# Substitutions in a minibinder against a Vibrio photolyase

The target is deoxyribodipyrimidine photo-lyase from Vibrio.

Target sequence: MKLVWLRRDLRAVDNAALNEALISGEPVCALFVATPQQWQQHDLAPIQADLIYRRLFALQEELSALNVPLLYREVATFADSVDAVQQVAVASGAKQVLANRDYELNEQKRDALAAERLQQHGIDWHSFDDKCVMAPGSV

Starting minibinder: SQEELMEEFNFEPVEYIEGLDDDELREAIREIFKEYLDDPNYVIMIYAEDGGYVVILLMPKKPNN

Predicted starting complex, target first:
Amino acid sequence: MKLVWLRRDLRAVDNAALNEALISGEPVCALFVATPQQWQQHDLAPIQADLIYRRLFALQEELSALNVPLLYREVATFADSVDAVQQVAVASGAKQVLANRDYELNEQKRDALAAERLQQHGIDWHSFDDKCVMAPGSV
Amino acid sequence: SQEELMEEFNFEPVEYIEGLDDDELREAIREIFKEYLDDPNYVIMIYAEDGGYVVILLMPKKPNN
Repeated sequence: MKLVWLRRDLRAVDNAALNEALISGEPVCALFVATPQQWQQHDLAPIQADLIYRRLFALQEELSALNVPLLYREVATFADSVDAVQQVAVASGAKQVLANRDYELNEQKRDALAAERLQQHGIDWHSFDDKCVMAPGSV
Repeated sequence: SQEELMEEFNFEPVEYIEGLDDDELREAIREIFKEYLDDPNYVIMIYAEDGGYVVILLMPKKPNN
């Protein structure tokens, strides 16, 4: 079983991590971890939050066509997302977690921590360059 | 079904709501399942079907005593 951790890459088309996960034909789940309290603290406008949910629900339709369930969790901060990913990966029996690389420094540090935590549970971390045109900080 | 896939992935459905449009799905996640969103013992699954969206509250399968 493979778990795809979706961050800013809320799409099924041209998604490197998702495409790689689907190649083997093994069961695949996707996970999105929302941080709505942190969105409010950084003055994320209500219109921007609405766009995240609209993109997420459209993504669910795309994932359903691929037989990929979409899992959803919430945490207080980006740093706490690592705990949520670890908890879902361990509970689901995932052997691999796949994600597209984020290019911001803090997100790279978060992903490094995630890889370390997952390795402690025998879960492989795989990241991919996914050069999708997406503005930094748009979510 | 996606529920059957979740049971294969070591989760079991606790509660679900179906036939939701976009606004109702957001309300179900944000308000109805509010207490479970940050609880590590639960996870939310979302999927689309012909009658609208479905949201399912999942928990890890309990060990057999």

All structures and binding effects here come from computation, not experiment.

## The first helix, central loop and pairing strand

The first mutant combines L5F, D38S and P40A in the binder and is far inferior by the score. Binder Leu5 originally rests against target Pro69, while loop residues Asp38 and Pro40 only graze the area around target Arg73. The mutant yields no reliable model of the complex, so the cause stays open. The starting design remains the parent sequence.

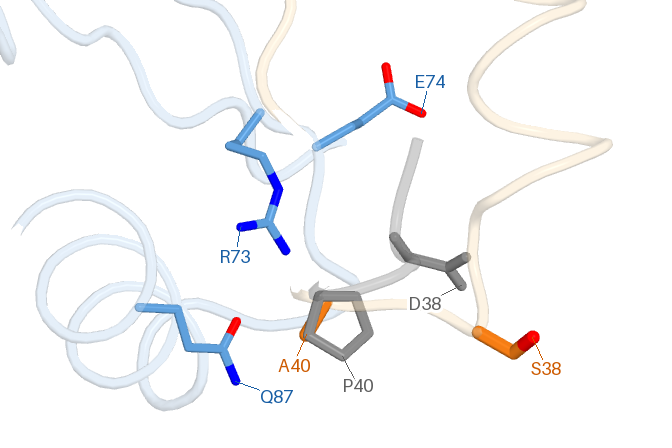
P40A and D38S near target Arg73, Glu74 and Gln87, with old side chains gray, new ones orange and target residues blue. The close-ups each come from a single predicted structure, whose polar contacts are dashed; the discussion ignores those that don't recur across predictions.

With L25I, V43M and I44L, the binder underperforms in silico. Binder Ile25 still meets target Phe57, Leu44 preserves the backbone pairing with target Tyr72, and the longer Met43 adds target Val88. However, the binder's second helix loses contacts with target Asp50, Tyr53 and Phe57. The reshaped side chains may seat that helix less well, and they are dropped.

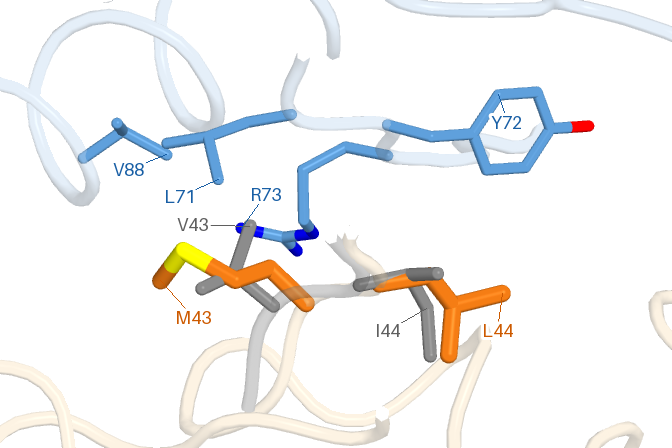
V43M and I44L beside target Leu71, Tyr72, Arg73 and Val88.

Q2M with A48E is predicted to be tolerated, with no real gain. Binder residue 2 trades a hydrogen bond to target Ser64 for packing on target Pro69. On the pairing strand, Glu48 puts a negative charge near target Glu61 but retains its backbone bond to target Ser64. Any repulsion seems mild or offset, and the parent sequence stays.

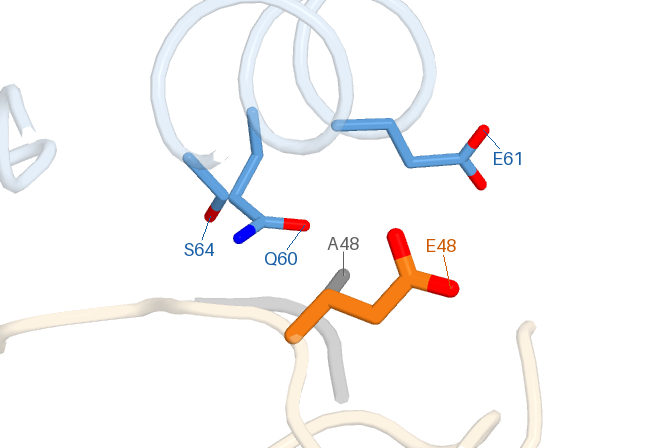
A48E near target Gln60, Glu61 and Ser64.

## The second helix and the sheet

The mutant carrying R26N, R30Q and Y47M comes out behind in the prediction. Binder Arg26 and Arg30 lose their salt bridges to target Asp50 and Glu74, and the short Asn26 also gives up target Tyr53, reaching only Phe57. Binder residue 47 is marginal in either form. The binder shifts on the target, perhaps because its helix loses several anchors at once.

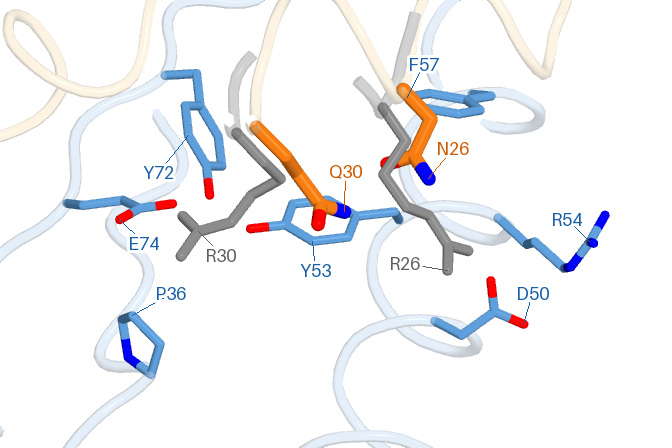
R26N and R30Q with target Asp50, Tyr53, Phe57 and Glu74.

F11I, L25Q and R26K together are predicted to be severely damaging. In the parent sequence, binder Phe11 covers target Ala91 and Ser92, while Leu25 and Arg26 lie against target Phe57. Removing a ring and making position 25 polar could weaken two separate patches, but there is no dependable structure to check. The starting design still stands.

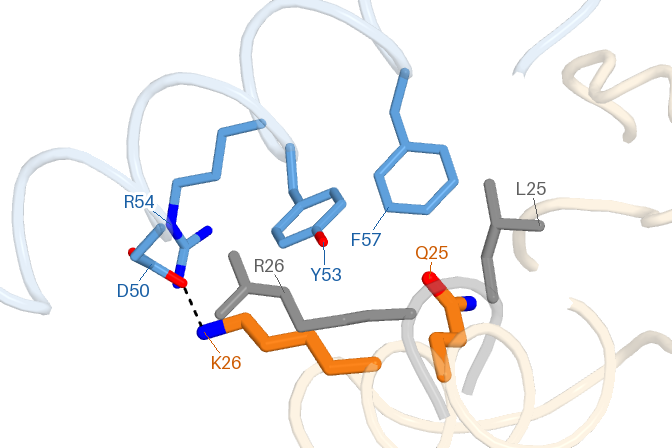
R26K and L25Q near target Asp50, Tyr53, Arg54 and Phe57.

Combining F11Y, G52K and Y53L gives what is expected to be a stronger binder. Binder Tyr11 keeps a ring over target Ala91 and Ser92, and Lys52 makes no lasting contact. Binder Leu53 gives up the tyrosine's hydrogen bond to target Glu61 and lies against target Phe57 and Gln60. A compact nonpolar side chain may suit that spot, though no substitution is isolated. This becomes the parent sequence.

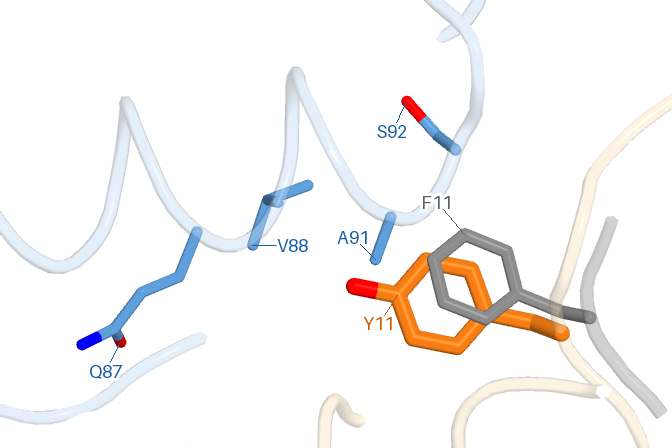
F11Y beside target Gln87, Val88, Ala91 and Ser92.

Next, L25A, E27Q and A48K yield a mutant that is superior by the score. Binder Lys48 forms a salt bridge with target Glu61, a plausible source of the gain. The small Ala25 loses target Leu56 but still touches Phe57, which binder Ile29 and Ile46 now also reach. Binder Gln27 stays clear of the target. All three are carried forward.

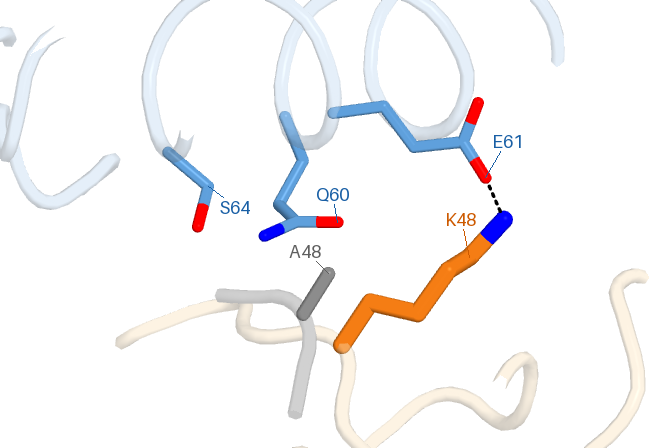
A48K with target Gln60, Glu61 and Ser64.

## The interface edges and the patch around target Phe57

F9G, N10R and M45L leave the prediction essentially level. Binder Gly9 abandons the phenylalanine's contacts with target Met1, Cys29 and Pro69, while Arg10 gains target Ser92 and Gly93. Binder Leu45 covers target Pro69 and Leu71 as methionine does. The ring at position 9 is either dispensable or compensated for, and the parent sequence is kept.

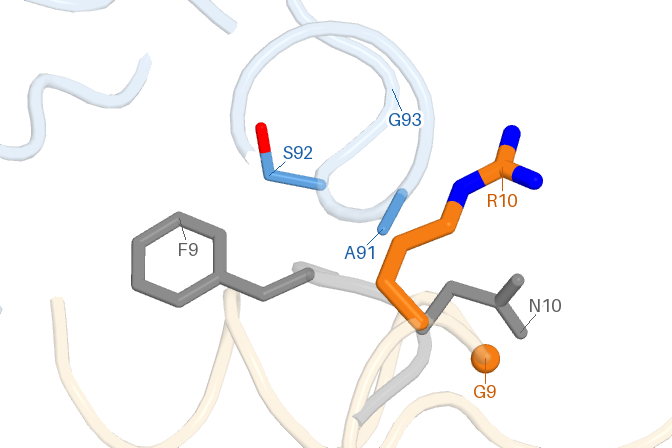
F9G and N10R near target Ala91, Ser92 and Gly93, with the old binder laid onto the new pose.

A mutant with Y11K, I29M, K48Y and L53A falls far behind in the prediction. Binder Lys11 leaves target Ala91 and Ser92, Ala53 no longer reaches target Phe57, and Tyr48 cannot keep the salt bridge to target Glu61. Binder Met29 retains the isoleucine's partners, but the binder as a whole moves. The combined losses probably explain the drop, and the set is discarded.

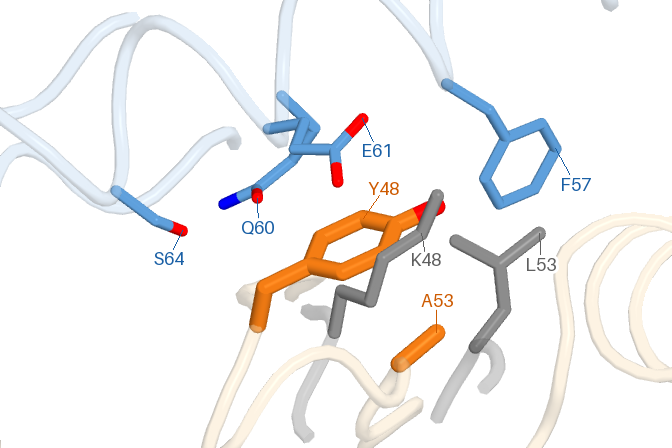
K48Y and L53A near target Phe57, Gln60, Glu61 and Ser64.

The set E8D, R26H and P40L performs about like the parent sequence in silico and is not kept. Binder His26 loses the salt bridge to target Asp50 but still lies against target Tyr53 and Phe57, suggesting that this packing matters more than the charge. Binder Leu40 exchanges contact with target Gln87 for a backbone bond to target Arg73, and Asp8 loses only a glancing contact.

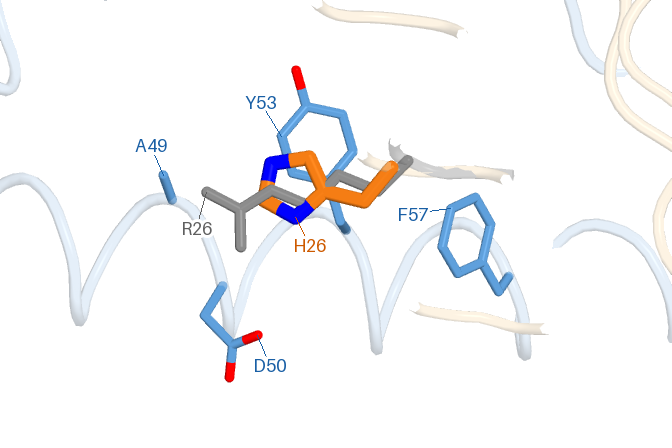
R26H among target Ala49, Asp50, Tyr53 and Phe57.

## The pairing strand and its surroundings

D38Q, V43Q and Y47S are predicted to be neutral together. Binder Gln38 hydrogen-bonds to the backbone of target Glu74, and Gln43 adds bonds to target Arg73 and the Tyr72 backbone. Binder Ser47 remains peripheral. The new bonds may merely repay the cost of taking polar groups out of water, and the parent sequence is unchanged.

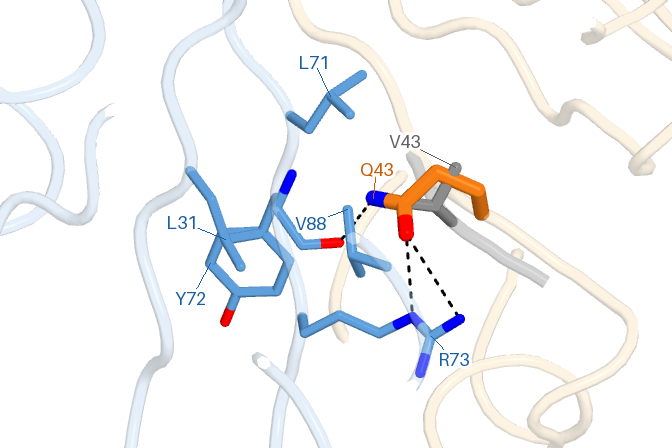
V43Q beside target Leu71, Tyr72, Arg73 and Val88.

With L5R, Y16K, E18P and M45H, the mutant outperforms the parent sequence in silico and replaces it. Binder Arg5 swaps packing on target Pro69 for a hydrogen bond to the backbone of target Asn67, and His45 keeps the methionine's partners, target Pro69 and Leu71. Binder Lys16 and Pro18 lie away from the interface. The gain could come from the new bond or from effects on the binder's own fold.

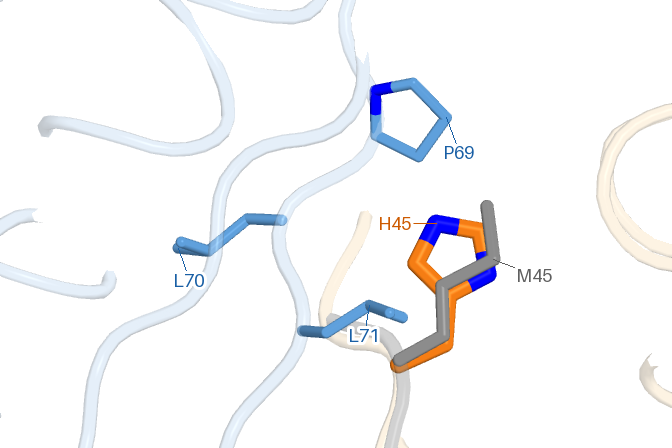
M45H against target Pro69, Leu70 and Leu71.

R5M, R26Q and D39N make little difference to the score and are not retained. Binder Met5 returns to target Pro69, and Asn39 makes no persistent contact. Binder Gln26 replaces the salt bridge to target Asp50 with a hydrogen bond while holding target Tyr53 and Phe57. Neither arginine appears essential in this combination.

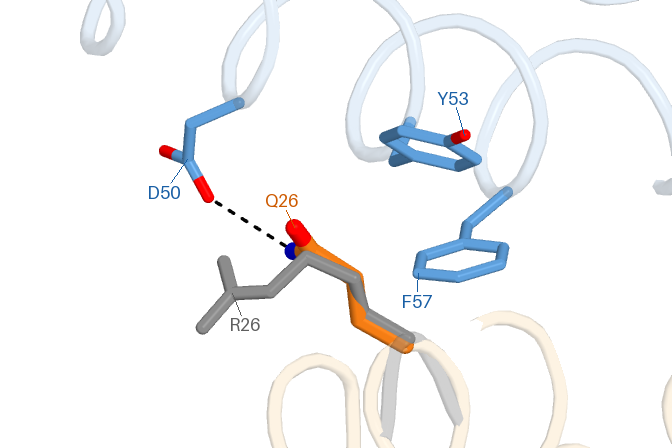
R26Q with target Asp50, Tyr53 and Phe57.

The pair L37K and I56M is predicted to be advantageous. Binder Lys37 gives up the leucine's contact with target Glu74, and position 56 is out of contact before and after. Binder Phe33 now meets target Glu74, and the Pro40 backbone bonds to target Arg73. The benefit may be indirect, as the substituted residues' own contacts do not explain it. Both enter the parent sequence.

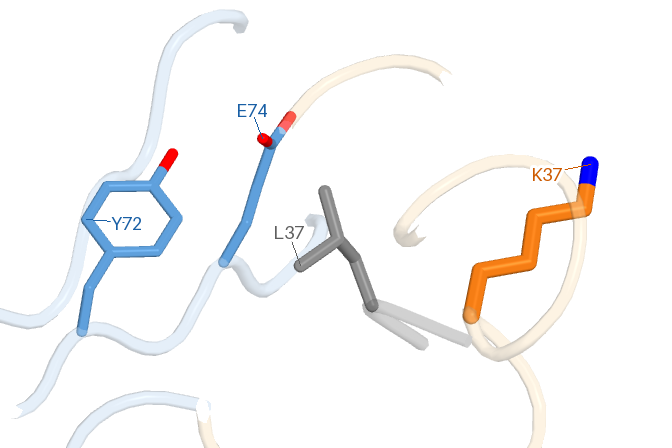
L37K near target Tyr72 and Glu74.

A mutant with I29V, I44V and H45F is expected to bind about as well as the parent sequence, which stays. Binder Val29 loses target Phe57 but keeps Tyr72. Binder Val44 maintains the backbone pairing with target Tyr72, and Phe45 covers target Pro69 and Leu71. The intact pairing may explain why little changes.

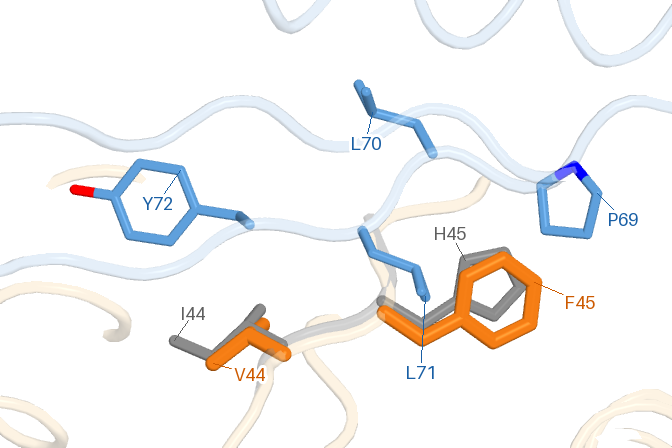
I44V and H45F along target Pro69, Leu70, Leu71 and Tyr72.

I46Q with L53R is expected to give a weaker binder. Binder Gln46 loses the isoleucine's backbone pairing with target Leu70 and its contact with target Tyr72. Binder Arg53 gains a salt bridge to target Glu61 but leaves target Gln60. Polar groups probably fit poorly beside target Phe57, and neither substitution is kept.

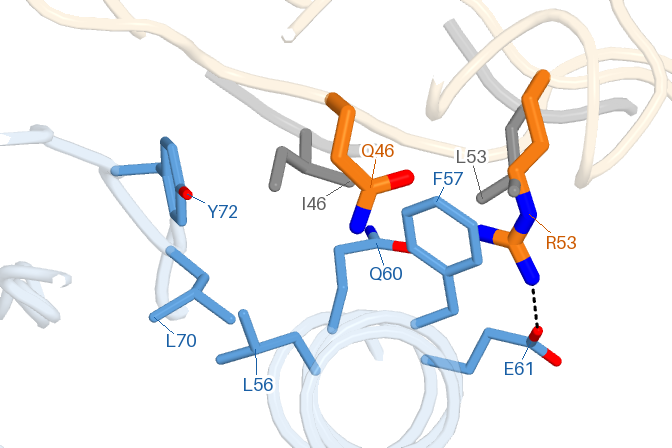
I46Q and L53R among target Phe57, Gln60, Glu61, Leu70 and Tyr72.

## What the target wants from a binder

The best design is the mutant that adds L37K and I56M. It is far superior to the start by the score, and its modelled interface is confident.

Final sequence: SQEERMEEFNYEPVEKIPGLDDDEARQAIREIFKEYKDDPNYVIHIYKEDGKLVVMLLMPKKPNN

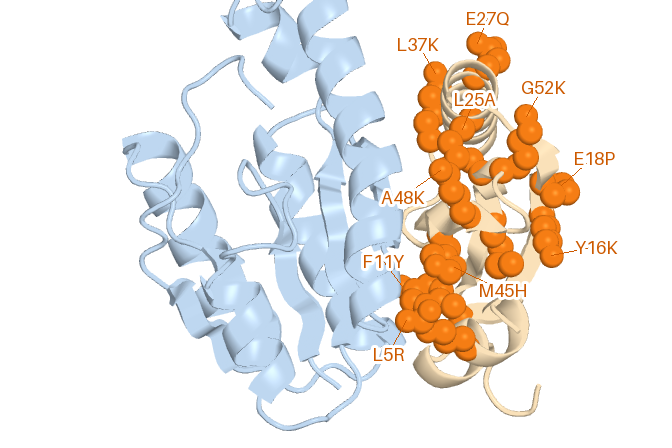
The final complex, with the target pale blue, the binder pale orange and side chains that differ from the start as orange spheres.

Substitutions come in groups, so preferences at single positions are inferences. The predictions favor a binder strand that pairs with target Leu70 and Tyr72 through positions 46 and 44. Beta-branched side chains suit it, with isoleucine at 46 and isoleucine or valine at 44. Binder position 45 accepts histidine or several nonpolar residues over target Pro69 and Leu71.

Around target Phe57, the predictions favor nonpolar packing from binder Ala25, Ile29, Ile46 and Leu53. Binder position 26 does best when it also reaches target Tyr53, as arginine, histidine and glutamine do. At the edges, the favored features are an aromatic ring at binder position 11 over target Ala91 and Ser92, and binder Lys48 opposite target Glu61.

The changes to avoid, each seen only in mutants predicted to be weaker, are loss of the ring at binder position 11, glutamine at 25 or 46, asparagine or lysine at 26, and alanine or arginine at 53. Added hydrogen bonds or salt bridges do not reliably improve the prediction, particularly when nonpolar packing is given up for them.